The target is a USP8 dimerisation domain-containing protein from jawed vertebrates.

Target sequence: MGDPSDVSLTPEERVRALTKKGSSVEVSDDVPPRRYFRSGMELIRMAHVYTEEGNIEHAFILYNKYITLFIEKLPKHREYKTANIPEKKDTLKKLKDIAFPQAEILKKALLKRFELEYSNYLLKKKEEEEALVQEQSRQRALDAERVRVADMLRRQREQEQFSAFEEMIRRQDLEKERHKVLLEFATPSDLCMYMCVADKKCLHSDPCDRSKAVWRA

Starting nanobody, numbered sequentially along the chain: QVQLVESGGGLVQAGGSLRLSCAVSGRIPSGARLGWFRQAPGKEREFVATIHGWLGTTLYADSVKGRFTISRDTAKNMVFLQMNSLKIEDTALYYCAVDQDLETEDLPDPNEYDYWGQGTQVTVSS

All structures and binding effects here are computed predictions, not measurements.

What do the nanobody mutations S30V, W54I, L55F and D106A do to the strength of the complex?

Result: They are predicted to weaken it greatly, leaving no reliable pose. In the starting design, CDR2's Trp54 lies against the target's Phe60, Ile67, Phe100 and neighbours and hydrogen-bonds to its Asn64, while Leu55 meets target Ile67 and Ile71. Ser30 hydrogen-bonds to target Glu104, and Asp106 forms a salt bridge with target Lys81. Losing the large indole ring is a plausible cause, but no mutation is isolated.

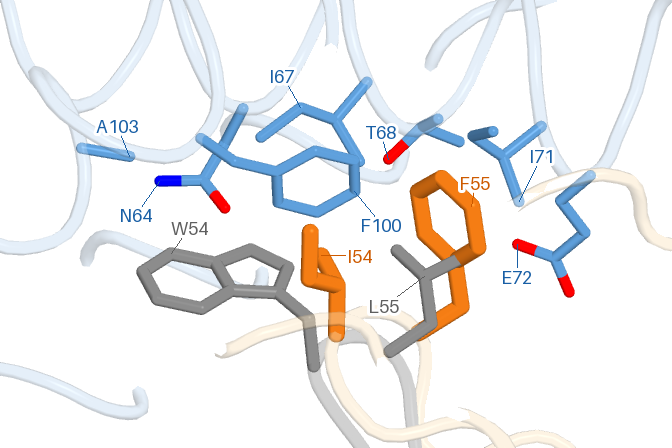
W54I and L55F laid onto the parent's pose near target Asn64, Ile67, Ile71 and Phe100, with old side chains gray, new ones orange and target residues blue. The close-ups each come from a single predicted structure, whose polar contacts are dashed; the text counts only contacts that most of the models share.

Up, down or flat: how does the L55D, L102I variant affect binding?

Result: Sharply down, in the prediction, with no dependable pose. Aspartate brings charge to the hydrophobic contact with target Ile67 and Ile71. Isoleucine reshapes CDR3's Leu102, which rests on target Leu95, Lys96 and Phe100. Either could be costly.

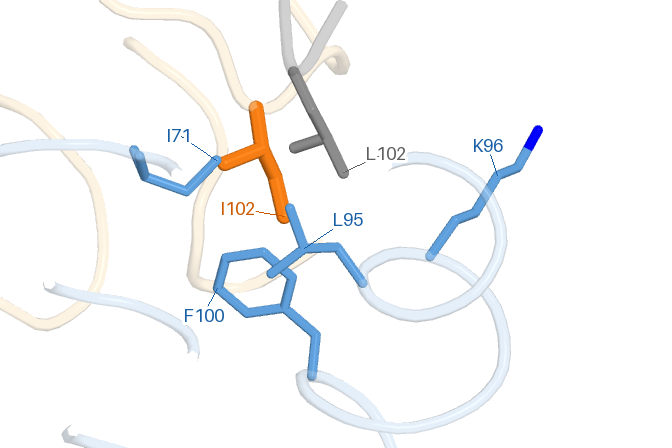
L102I overlaid on the parent's pose, beside target Leu95, Lys96 and Phe100.

How would D106P change the interaction with the target?

Result: It is expected to weaken it, and the pose becomes uncertain. Proline cannot pair with target Lys81 as Asp106 does. It also restricts the backbone, so the cost may lie in CDR3's shape as well as its charge.

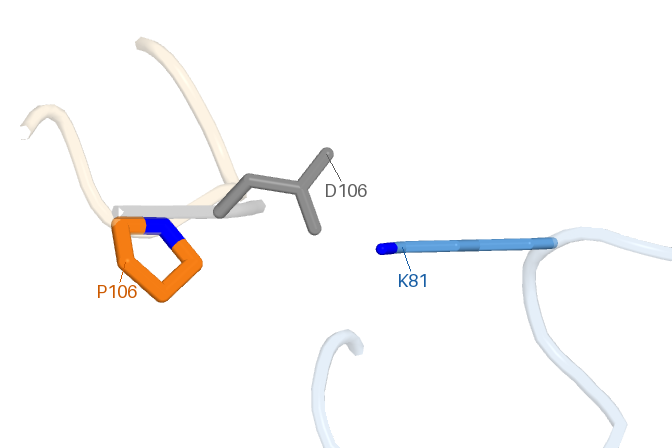
D106P placed on the parent's pose, with target Lys81.

What do L55P and L102V do to the strength of the complex?

Result: They weaken the modelled complex severely, and no pose is trustworthy. Both leucines become shorter residues, which probably cover less of the target's Ile67, Ile71, Leu95 and Phe100. Proline may also distort CDR2.

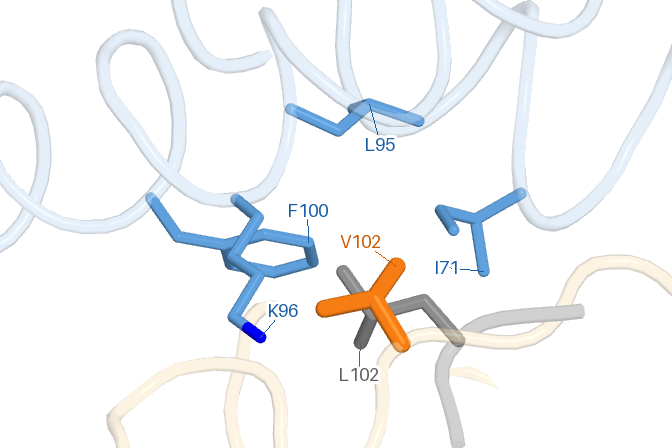
L102V with target Ile71, Leu95, Lys96 and Phe100.

Does binding go up, go down or stay flat with S30P, G31R, L55F and D106G?

Result: Predicted binding goes far down, without a credible pose. The side chains that bond to target Glu104 and Lys81 are removed, and a ring replaces Leu55. Gly31, which only grazes target Phe100, becomes a long cation near target Lys96, where repulsion is possible. These effects cannot be separated.

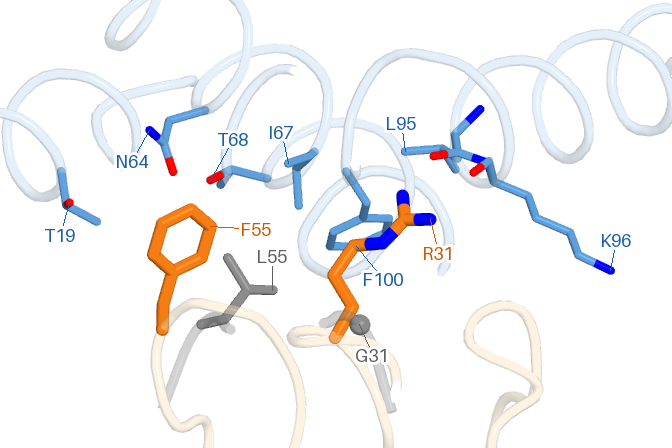
L55F and G31R overlaid on the parent's pose, near target Ile67, Lys96 and Phe100.

How would G31Y, A32G, H52N and L102F change the interaction?

Result: The prediction is about unchanged. Tyr31 now rests on target Phe100, and Phe102 keeps the leucine's partners while adding target Ile71. However, Asn52 only brushes Ile71, which His52 lay against. Trp54 also stops packing on target Asn64, and Glu103 leaves target Leu92. Position 32 has no lasting contact either way. Gains and losses may cancel, and the starting design remains the parent sequence.

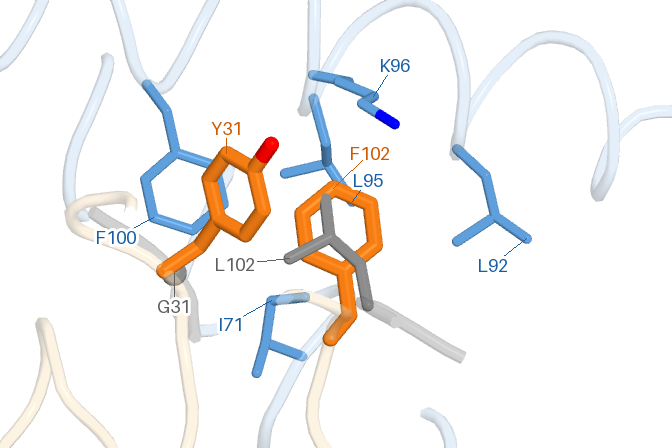
L102F and G31Y with target Ile71, Leu95, Lys96 and Phe100.

What do G53S, T57S, D99L and E103D do to the strength of the complex?

Result: They are predicted to strengthen it, and this variant becomes the parent sequence. Asp103 keeps the glutamate's contact with target Leu92 and adds a salt bridge to target Lys88, perhaps because the shorter side chain positions its charge better. Positions 53 and 99 make no regular target contact, and 57 still just grazes target Glu72. The new bridge is a possible explanation, though E103D is not tested alone. Asp106 loses its bridge to target Lys81, so that pairing appears dispensable.

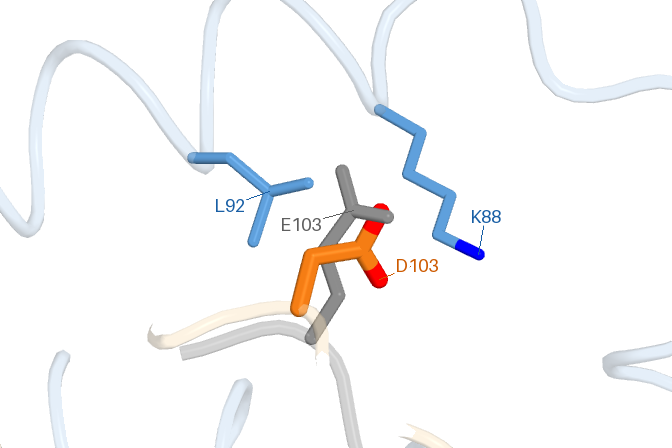
E103D with target Lys88 and Leu92.

Up, down or flat: how do R33Y and S57T affect binding?

Result: Steeply down in the model, with no reliable pose. Arg33 only skims target Ile71, and Ser57 only skims target Glu72. Threonine also simply restores the starting residue, so the contacts do not explain so large a drop.

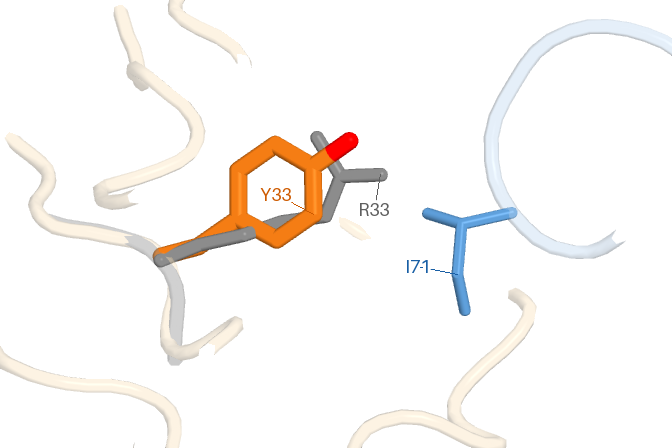
R33Y laid onto the parent's pose, next to target Ile71.

How would S57V change the interaction?

Result: It would weaken it, according to the prediction. Val57 presses against target Glu72, which serine hardly reaches. A nonpolar, branched group may crowd the carboxylate without offering a hydrogen bond, so more contact need not help.

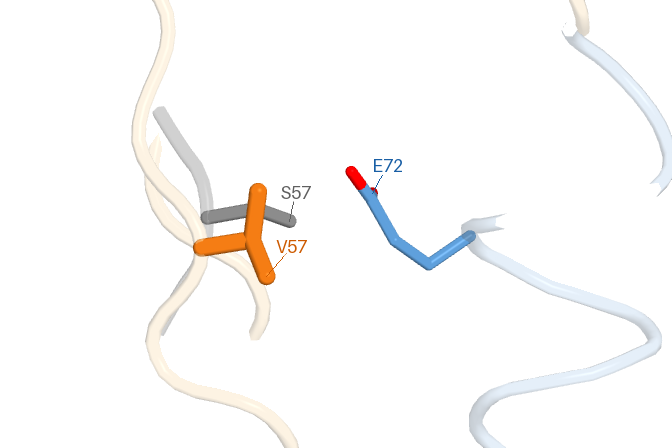
S57V with target Glu72.

What does T104V do to the strength of the complex?

Result: It strengthens the computed complex and is carried into the parent sequence. A methyl replaces a hydroxyl in CDR3, but neither residue has a persistent target contact. The interface does not explain the gain, which might come from the loop's conformation.

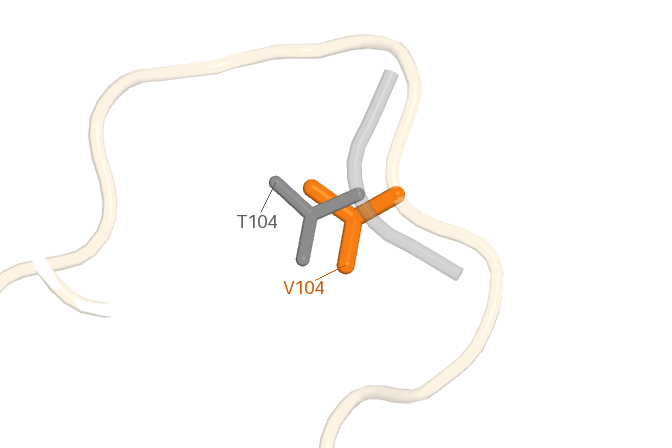
T104V, with no target residue close enough to draw.

Is binding up, down or flat with E105D?

Result: Flat, as predicted by the model, so the mutation is not kept. Both residues are acidic and make only marginal contact with target Lys81, which may be why length matters little here.

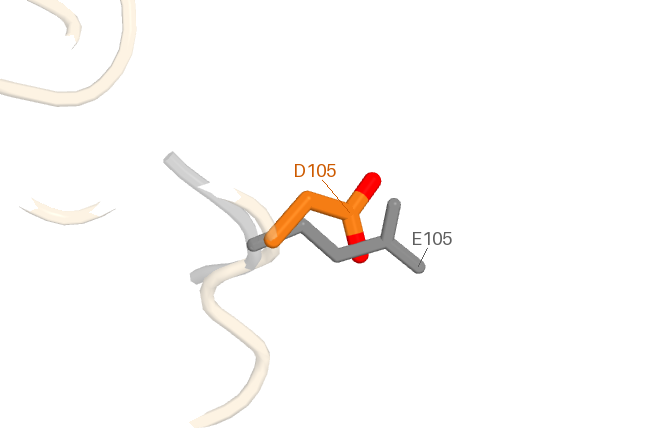
E105D, with no target residue within drawing range.

How would P29F together with E105D change the interaction?

Result: The pair is expected to strengthen it, and both join the parent sequence. In CDR1, Pro29 has no stable target contact, whereas Phe29 lies against target Lys96 and Phe100. Its ring suits both the lysine's hydrocarbon stem and the aromatic neighbour. Asp105 still only grazes target Lys81 and is neutral alone, so P29F probably supplies the gain.

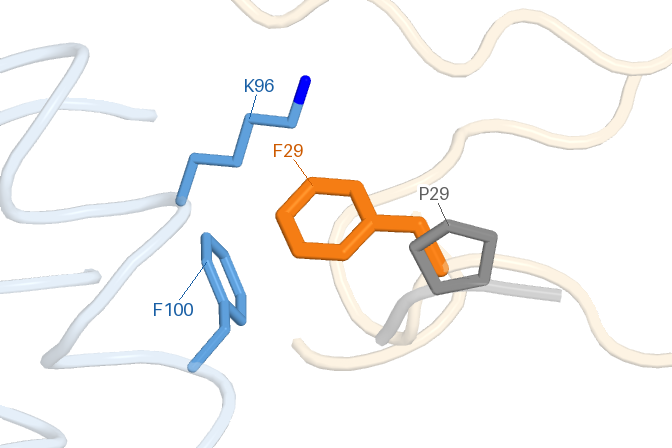
P29F with target Lys96 and Phe100.

What do R27L, S30G, G31T and D103T do to the strength of the complex?

Result: They are predicted to weaken it drastically, and no dependable pose remains. Thr103 lacks the charge with which Asp103 pairs with target Lys88, and may fit differently against target Leu92. In the parent, Arg27 has no regular contact, Ser30 now only brushes target Phe100 and Glu104, and Gly31 brushes that same phenylalanine. The lost salt bridge is a likely contributor, but the CDR1 mutations could also displace Phe29.

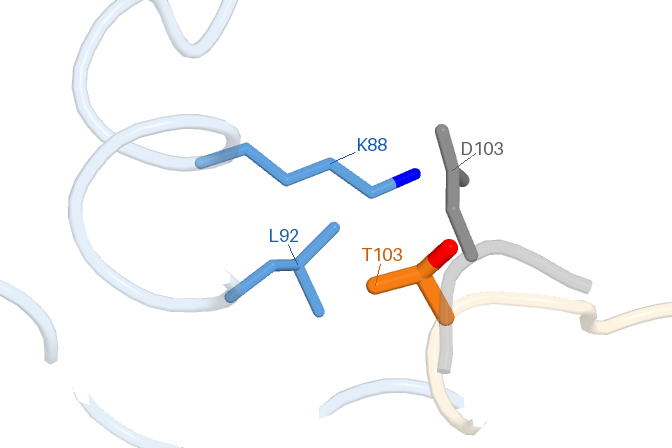
D103T overlaid on the parent's pose, with target Lys88 and Leu92.

Up, down or flat: how do R33Y, S53L, Q100E and D105E affect binding?

Result: Predicted binding is flat, and the parent sequence stays. Positions 33 and 105 keep their faint contacts with target Ile71 and Lys81 respectively, while nanobody positions 53 and 100 still have no lasting partner. Tyr33 is tolerated here, so its earlier showing with S57T probably depends on the surrounding sequence.

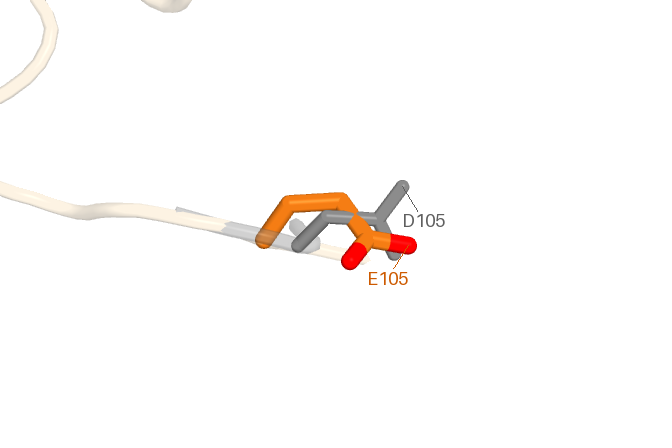
D105E, with no target residue near enough to show.

How would G31N, L55I, S57Y and L102P change the interaction?

Result: They would greatly weaken the modelled interaction, and the nanobody takes a different pose. Ile55 leaves target Ile67 and Ile71 for Arg138, Ala141, Leu142 and Glu145, with a backbone hydrogen bond to Arg138. Tyr57 trades its slight contact with target Glu72 for Leu142, Glu145, Arg146 and Val149. Asn31 and Pro102 make no steady contact. Replacing both leucines may undermine the original site, and the new contacts evidently do not compensate.

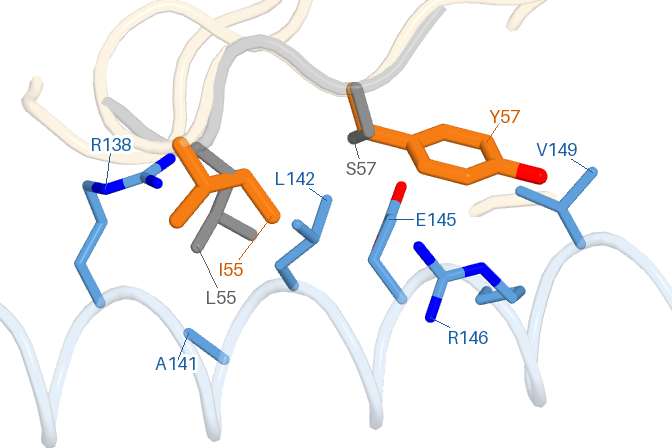
L55I and S57Y, with the old binder laid onto the new pose, near target Arg138, Leu142, Glu145 and Val149.

The best design overall carries P29F, G53S, T57S, D99L, E103D, T104V and E105D. It is predicted to bind far better than the start, with a confidently modelled interface.

Its sequence: QVQLVESGGGLVQAGGSLRLSCAVSGRIFSGARLGWFRQAPGKEREFVATIHSWLGSTLYADSVKGRFTISRDTAKNMVFLQMNSLKIEDTALYYCAVLQDLDVDDLPDPNEYDYWGQGTQVTVSS

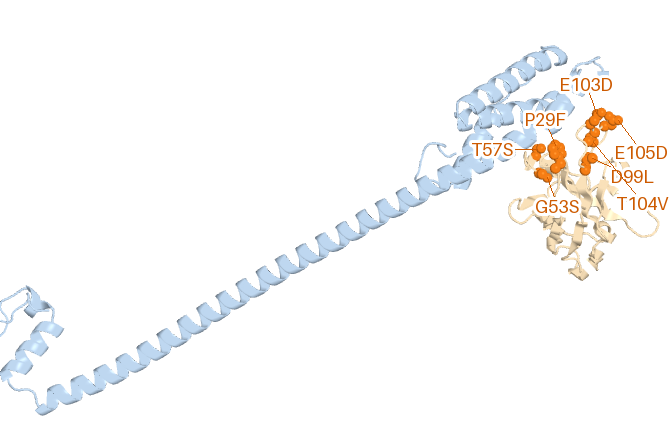
The whole final complex, with the target pale blue, the nanobody pale orange and side chains that differ from the start as orange spheres.

The predictions favor hydrophobic coverage of the target's helical site, with a few polar partners. Nanobody Trp54 supplies a large ring against target Phe60, Ile67, Phe100, Ala103, Glu104 and Lys107, plus a hydrogen bond to Asn64. Leu55 covers target Ile67 and Ile71. Leu102 covers target Leu95, Lys96 and Phe100, and phenylalanine also appears to fit there. Phe29 adds an aromatic contact with target Lys96 and Phe100, and His52 now rests on Phe100 too. At the edge, the models favor acidic Asp103 against target Lys88 and Leu92, a small polar residue at 57, and valine at 104 for reasons the contacts leave unclear.

The predictions argue against valine at 57 and proline at 106. Every variant that replaces Trp54 or Leu55, puts isoleucine, valine or proline at 102, or removes the charge at 103 also fares much worse in the models, though always alongside other mutations.